The starting design was an antibody Fv set against a largely helical face of its target, an ABM domain-containing protein.

Target sequence: MAVTVTLAFSIKPERAEEFKSLLRDLLPDTRAYEGCITVDVYQDQDNPSYIYLVEGWQSKAHQQRYQAWRDESGIAETVAPFLAGEPRFNYFDKLEI

Starting design: VH: QVQLQQSGAELVKPGASVKLSCKASGYTFTGYTMNWVRQRPEQGLEWIGWIRPSKGETQYNEKFKGKATLTTDTSSSTAYMQLSRLTSEDSAVYFCARGIFTTALDYWGQGTLVTVSA VL: DIVMTQSPATLSVTPGDRVSLSCRASQSIDFKVHWYQQKSHESPRLLIKYASILDSGIPSRFSGSGSGSDFTLSINSVEPEDVGVYYCQNTFDEPPTFGAGTKLELK

Backbone model:
Amino acid sequence: MAVTVTLAFSIKPERAEEFKSLLRDLLPDTRAYEGCITVDVYQDQDNPSYIYLVEGWQSKAHQQRYQAWRDESGIAETVAPFLAGEPRFNYFDKLEI
Amino acid sequence: QVQLQQSGAELVKPGASVKLSCKASGYTFTGYTMNWVRQRPEQGLEWIGWIRPSKGETQYNEKFKGKATLTTDTSSSTAYMQLSRLTSEDSAVYFCARGIFTTALDYWGQGTLVTVSA
Amino acid sequence: DIVMTQSPATLSVTPGDRVSLSCRASQSIDFKVHWYQQKSHESPRLLIKYASILDSGIPSRFSGSGSGSDFTLSINSVEPEDVGVYYCQNTFDEPPTFGAGTKLELK
């Protein structure tokens, strides 16, 4: 069952441009990972320190394996210096309305 | 434990080809790029290229296009580099290295010495 | 290609010294520099990623700083085991390129 995953980052204002540059390094591996369909990146117009990812995955299990792989690779320690708060992560069903 | 085990030293004649191997263990082989780096005496480190095993996508340093060919066998978690038309300038130690963020290299093989002599 | 210039070429130190190794890029590379240590007859080891982030398991006496085109690797109290060659690497643009290295040796 395909799922939509959202990931919201609150970034330190002085590091927002660098964080976007970091995502350019990270996301090719994400997009190539088994079961990844799409990754779209958004920046809030009113709060440029808020970066929002919308990801399509073939299943929740595919995304969970990807997440485990990221945890193994040390992503948390690489991203932590940029964060102003805890990232928010959610799974969604796409509604056809 | 992440390990990258490289094939043994090679002694070859000018004009020959050699195929080096790098067997990976202890991690999801298809999740990371595999990079290759040359180290010649007194000349430091030179990036040759990477391969993404999941799709076979490659990127090469322009200097090594036509010299190096990168492949993988995902069933054996092994990366290969073929070096062709060898000259004495190709005598070096060749490392495989796992890429994080594509080309930042967090785990390295032990290196393979290639010696090209007449 | 982006040229990474490291200085000094050789640094002779006494254990306990605070040392700084310089790496300069031929253009701005933001923060996309990584540092490696290579001991004699060994493979390189990743020390610092993205200018300032210690890789897992690296002693806290190592630190990195800088952005743009000027970067520094610091060892706040050198130990005998720190002998080796230190390389910086650009990953801002392709090809990723390494500096020529700084050899750290004991007096």

Binder residues carry H: or L: for the heavy or light chain, target residues have no prefix, and numbering is sequential along each chain. Every structure and binding outcome here came from computation, not measurement.

On the heavy chain, H:Tyr32 hydrogen-bonded to Trp69, H:Arg52 formed a salt bridge with Asp29, and H:Phe101 lay against Leu26 and Thr78. On the light chain, L:Phe31 rested on Glu18, Leu22 and Phe82, while L:Lys32 and L:Tyr50 converged on Asp25. L:Ile53 covered Thr78 and Pro81, and L:Lys49 paired with Glu77, which also lay near the like charge of L:Asp55.

## Step 1: H:F101Y

H:F101Y was likely beneficial for binding, relative to the starting design. The ring of this CDR-H3 residue stayed against Leu26 and Thr78, and its new hydroxyl hydrogen-bonded to Thr78, a plausible source of the gain. Elsewhere, Glu77 lost both its pairing with L:Lys49 and its unfavorable proximity to L:Asp55. The variant became the parent sequence, the base for further edits.

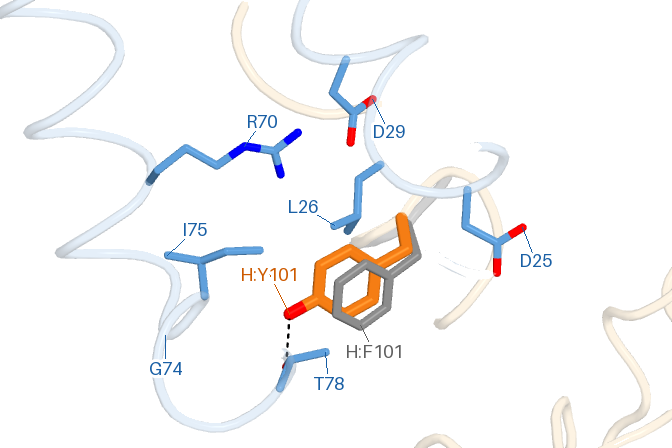
H:F101Y near Leu26, Ile75 and Thr78, with the old side chain gray, the new one orange and target residues blue. In every panel, a dashed line is a polar contact in that particular model; some don't hold up in repeat predictions, and the text doesn't count them.

## Step 2: H:Y32P/L:F31Y

With H:Y32P/L:F31Y, the Fv was predicted to bind much like the parent sequence. Proline in CDR-H1 still touched Trp69 but gave up the hydrogen bond and the Ser73 contact. Tyrosine in CDR-L1 traded most of its predecessor's packing for hydrogen bonds to the backbone of Glu18 and Leu22, and H:Thr102 gained bonds to Asp29. Gains and losses may have cancelled, and neither edit was kept.

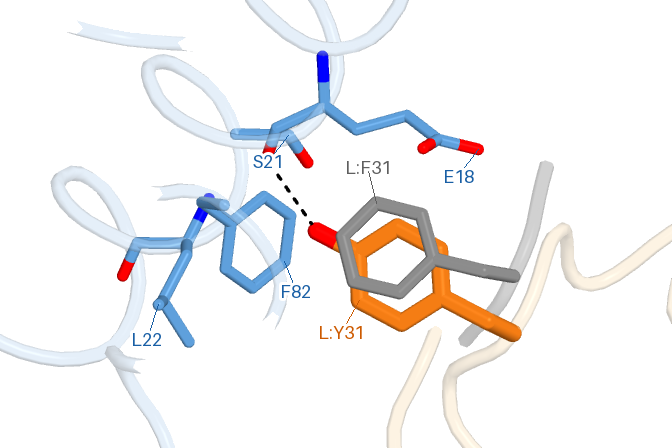
L:F31Y beside Glu18, Ser21, Leu22 and Phe82.

## Step 3: H:Y32F/H:R52K/L:K32R

Assessed for binding, H:Y32F/H:R52K/L:K32R was computed to be far weaker than the parent sequence, and was discarded. It could not be placed reliably on the target. Although conservative, the edits removed the hydroxyl at Trp69 and reshaped the cations paired with Asp29 and Asp25, suggesting that preserving charge and aromaticity was not enough.

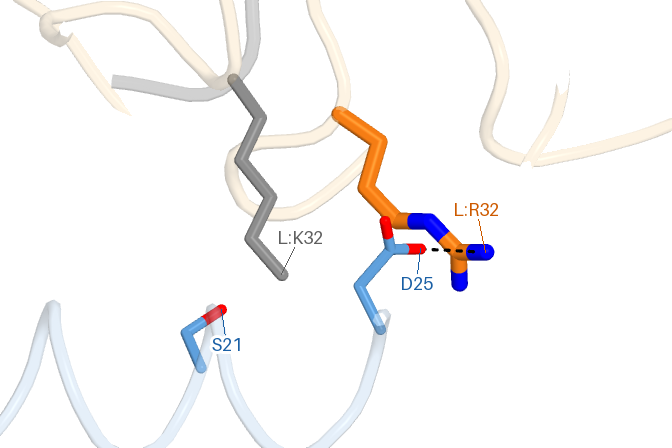
L:K32R with Ser21 and Asp25.

## Step 4: L:D30S

L:D30S was classed as affinity-enhancing in the prediction, and was carried forward. This CDR-L1 position lay at the rim, where aspartate grazed Ser21 and serine grazed Glu18. Such slight contacts do not explain the gain, though removing a negative charge near Glu18 may have eased repulsion.

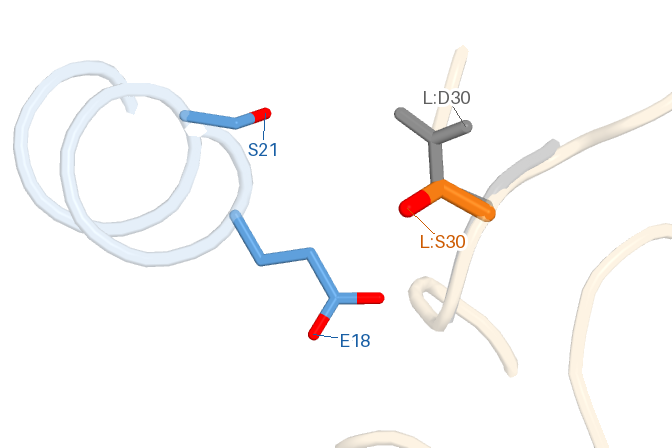
L:D30S near Glu18 and Ser21.

## Step 5: H:Y101E/H:T102S/L:K32H

H:Y101E/H:T102S/L:K32H was likely very detrimental to binding, and the parent sequence stood. No dependable model of the complex emerged. Glutamate put a charge where tyrosine had lain against Asp25, Leu26, Ile75 and Thr78, while histidine, usually neutral, replaced the lysine paired with Asp25. Either could have been costly, and neither was separated from the edit at the peripheral H:Thr102.

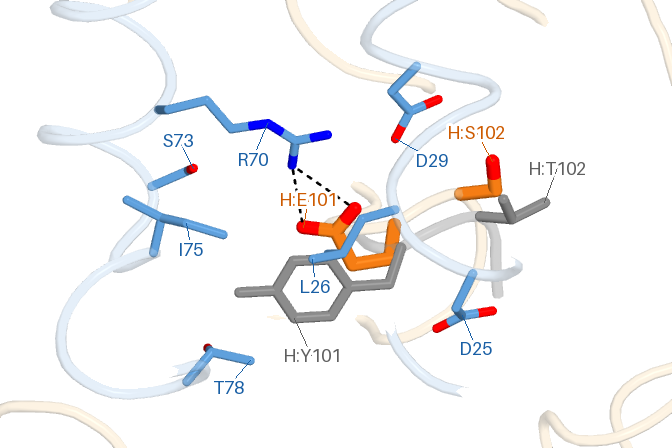
H:Y101E/H:T102S near Asp25, Leu26, Asp29, Ile75 and Thr78.

## Step 6: H:K55W/H:Y101H

With H:K55W/H:Y101H, the Fv was expected to bind much more loosely, and both edits were dropped. Histidine retained the Thr78 hydrogen bond and the Leu26 contact but no longer reached Asp25 or Ile75. Tryptophan in CDR-H2 settled on Ala32, while H:Arg52 lost its packing there and on Pro28. The smaller ring, the disturbed arginine or both may have been responsible.

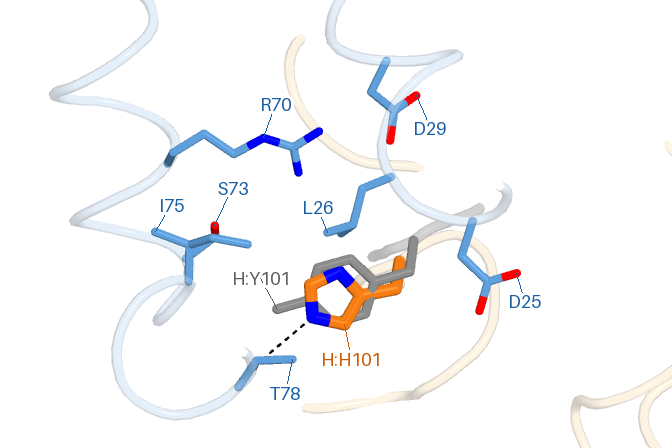
H:Y101H with Asp25, Leu26, Ile75 and Thr78.

## Step 7: H:I100L

The H:I100L variant was modelled as binding about as strongly as the parent sequence, and was not adopted. Isoleucine at this CDR-H3 position had no consistent target contact, and leucine only brushed Ser73, so the interface apparently had little to gain or lose.

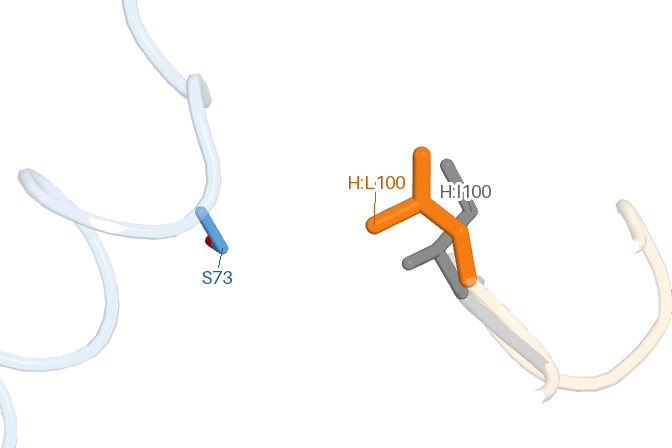
H:I100L beside Ser73.

## Step 8: H:R52Y/H:Y101W/L:I53P

H:R52Y/H:Y101W/L:I53P was predicted to be strongly affinity-lowering, and was set aside. Its binding geometry was uncertain. The edits removed the charge facing Asp29, enlarged the ring at Leu26 and Thr78, and put a backbone-constraining proline into CDR-L2 beside Pro81. Any of these could have spoiled the fit.

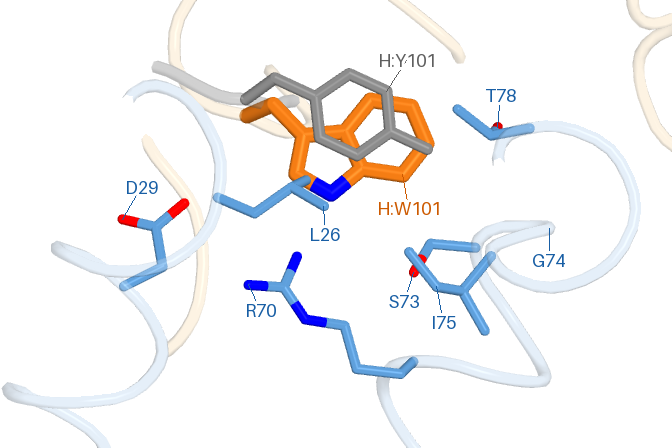
H:Y101W among Leu26, Ile75 and Thr78.

## Step 9: H:G31N/H:T102Q/L:I53V

Relative to the parent sequence, H:G31N/H:T102Q/L:I53V was likely beneficial for binding, and all were retained. Asparagine in CDR-H1 lay against Tyr33 and Trp69, which glycine had only skimmed. Glutamine, longer than threonine, reached Pro28 and hydrogen-bonded to the Asp25 backbone. Valine shifted the CDR-L2 contact from Thr78 and Pro81 to Glu77. Filling out loosely engaged positions probably outweighed some packing lost by neighbors, but no single edit can be credited.

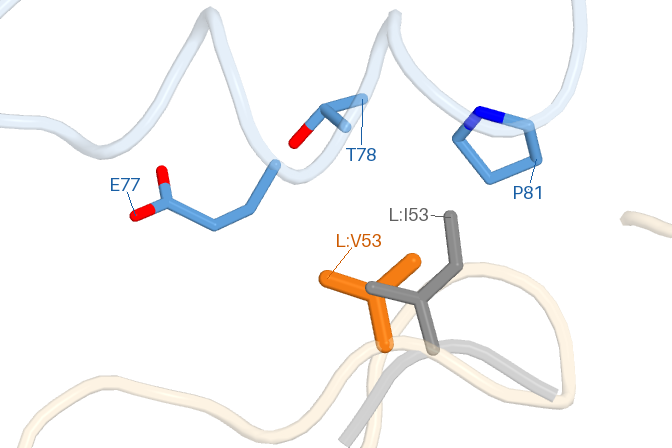
L:I53V with Glu77, Thr78 and Pro81.

## Step 10: H:Y32G/L:K32R

With H:Y32G/L:K32R, predicted binding was much looser, and the parent sequence was kept. Glycine surrendered the ring packing and hydrogen bond at Trp69. Arginine preserved the Asp25 salt bridge and a bond to Ser21, but lost lysine's packing on that serine and the bond to its backbone. Both losses may have mattered.

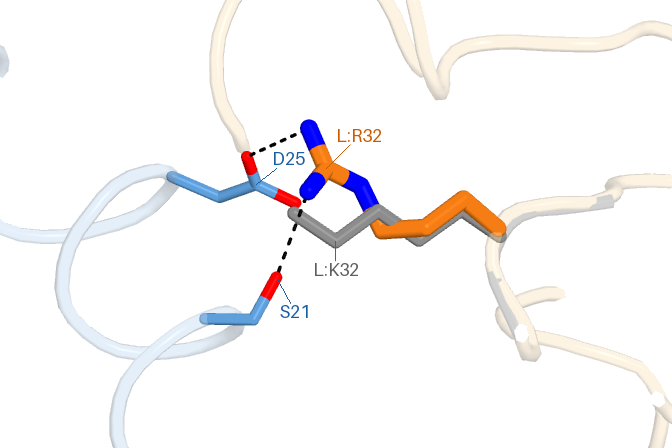
L:K32R beside Ser21 and Asp25.

## Step 11: H:Y32F/H:R52P/L:S30K

The H:Y32F/H:R52P/L:S30K variant was computed to bind far less strongly than the parent sequence, and went no further. Without a trustworthy structure, only the old contacts offered clues. Phenylalanine lacked the hydroxyl for Trp69, and proline could not pair with Asp29. The effect of lysine near Glu18 remained unknown.

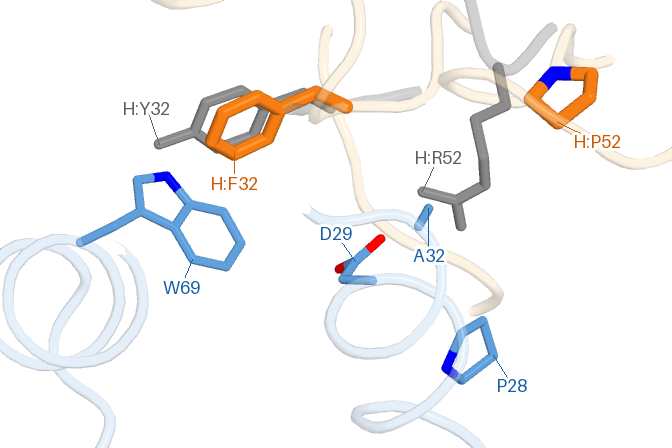
H:Y32F/H:R52P laid onto the earlier design's pose, with Pro28, Asp29, Ala32 and Trp69.

## Step 12: H:R52S/L:F31L/L:V53L

The prediction marked H:R52S/L:F31L/L:V53L as sharply affinity-lowering, and it was rejected. Its placement on the target was unresolved. Serine removed the cation at Asp29, while leucines replaced the ring against Leu22 and Phe82 and the valine at Glu77. Losing H:Arg52 again accompanied a large decline, though it was never the only change.

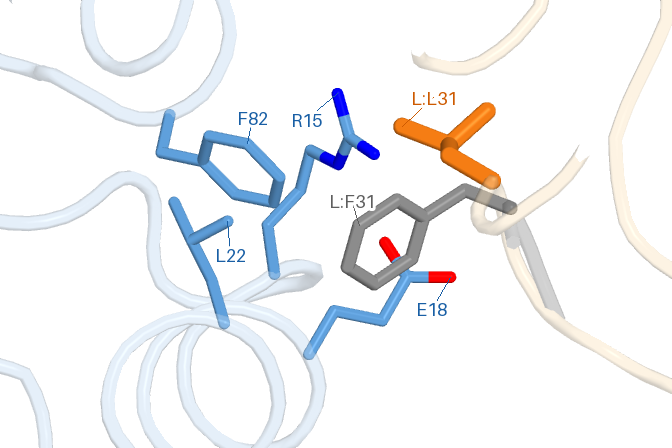
L:F31L laid onto the earlier design's pose, near Glu18, Leu22 and Phe82.

## Step 13: H:I100L/L:S52E

H:I100L/L:S52E was likely favorable for binding, and both edits entered the parent sequence. In CDR-L2, where serine had made no lasting contact, glutamate formed a salt bridge with Arg15 and leaned on Pro81. Leucine again only brushed Ser73. Since H:I100L alone had been neutral in step 7, glutamate was the probable contributor, although that comparison used an earlier parent sequence.

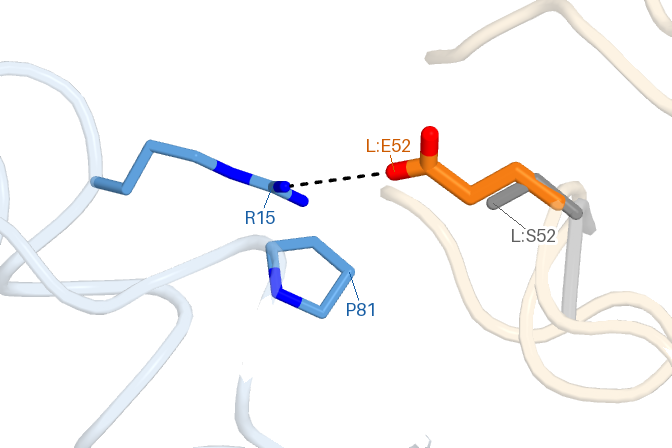
L:S52E with Arg15 and Pro81.

## Step 14: L:Y50N

With L:Y50N, the Fv was predicted to bind far more loosely, so tyrosine stayed. This CDR-L2 ring had spanned Leu22 and Thr78 while hydrogen-bonding to Asp25, whereas asparagine scarcely reached Thr78. The single edit indicated that a short polar side chain could not replace tyrosine's combination of reach, surface and hydroxyl.

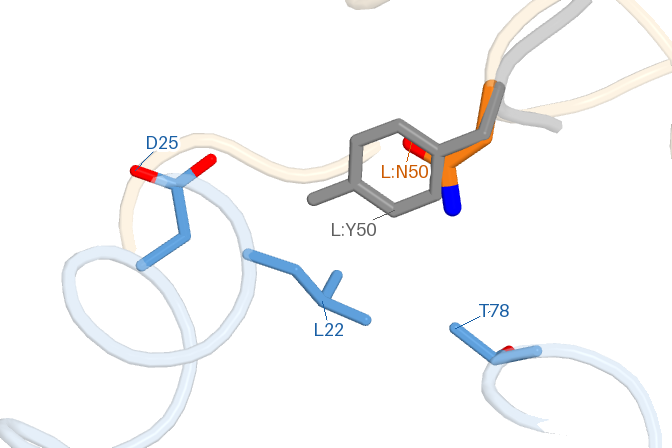
L:Y50N near Leu22, Asp25 and Thr78.

## Step 15: H:N31G/L:E52S/L:P95S

Modelled binding of H:N31G/L:E52S/L:P95S was much weaker than that of the parent sequence, and the variant was discarded. The reversions gave up packing on Tyr33, Trp69 and Pro81 along with the Arg15 salt bridge, and H:Gln102 lost its bond to the Asp25 backbone. Neither proline nor serine at L:95 engaged the target, though the exchange might have loosened CDR-L3.

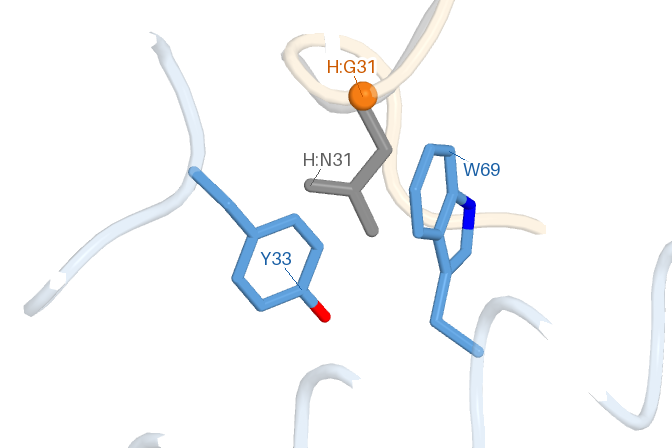
H:N31G beside Tyr33 and Trp69.

## Step 16: H:T33V/H:T103R/H:A104I

H:T33V/H:T103R/H:A104I was predicted to be affinity-enhancing, and became the parent sequence. None of the old residues had steadily touched the target, and of the new ones only arginine grazed Asp25. Elsewhere, H:Tyr101 gained contact with Ile75, H:Gln102 bonded to Asp29 and H:Lys55 met Ala32, while L:Glu52 left Pro81. The benefit may have been indirect, through loop shape or added positive charge near an acidic patch.

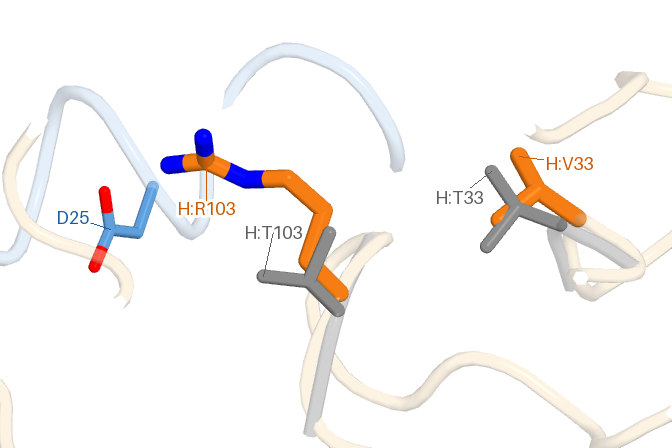
H:T103R/H:T33V with Asp25.

## Step 17: L:V53L

L:V53L was likely neutral for binding, and valine was retained. Leucine exchanged packing on Glu77 for glancing contacts with Glu77, Thr78 and Pro81. The salt bridge from L:Glu52 to Arg15 also disappeared, which suggested that it was not indispensable.

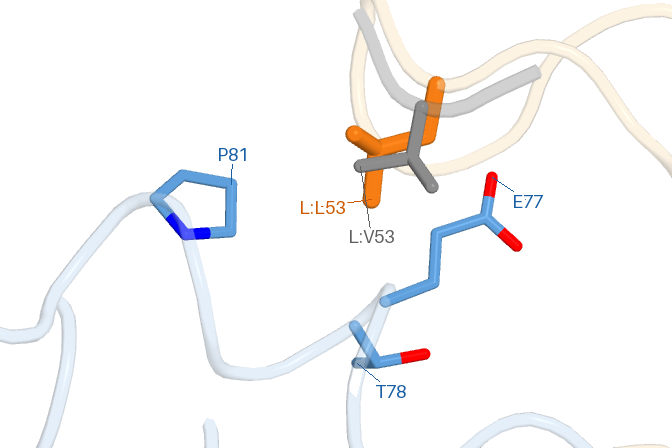
L:V53L near Glu77, Thr78 and Pro81.

## The resulting design

The best design was the one from step 16, predicted to bind far better than the start. It carried H:G31N/H:T33V/H:I100L/H:F101Y/H:T102Q/H:T103R/H:A104I and L:D30S/L:S52E/L:I53V, and its interface was modelled with confidence.

Final design: VH: QVQLQQSGAELVKPGASVKLSCKASGYTFTNYVMNWVRQRPEQGLEWIGWIRPSKGETQYNEKFKGKATLTTDTSSSTAYMQLSRLTSEDSAVYFCARGLYQRILDYWGQGTLVTVSA VL: DIVMTQSPATLSVTPGDRVSLSCRASQSISFKVHWYQQKSHESPRLLIKYAEVLDSGIPSRFSGSGSGSDFTLSINSVEPEDVGVYYCQNTFDEPPTFGAGTKLELK

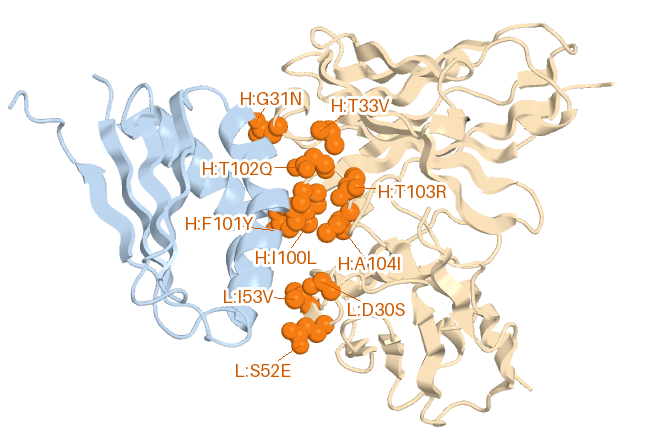
The whole final complex, with the target pale blue, the binder pale orange and side chains that differ from the start as orange spheres.

The predictions favored tyrosines at H:101 and L:50, where rings covered Leu22, Leu26, Ile75 and Thr78 and hydroxyls found polar partners. Single edits supported both choices. Around them, the favored designs met Asp25 with L:Lys32 and Asp29 with H:Arg52, and kept aromatic rings at H:32 against Trp69 and at L:31 against Leu22 and Phe82. Evidence for these came only from combined edits, and proline at H:32 was tolerated alongside tyrosine at L:31.

At the rim, the predictions favored serine over aspartate at L:30 and, less separably, asparagine at H:31, glutamine at H:102 and glutamate at L:52, facing Arg15. They disfavored shortening L:Tyr50 to asparagine, and every combination that replaced H:Tyr101, H:Arg52 or L:Lys32, even with a side chain of similar chemistry.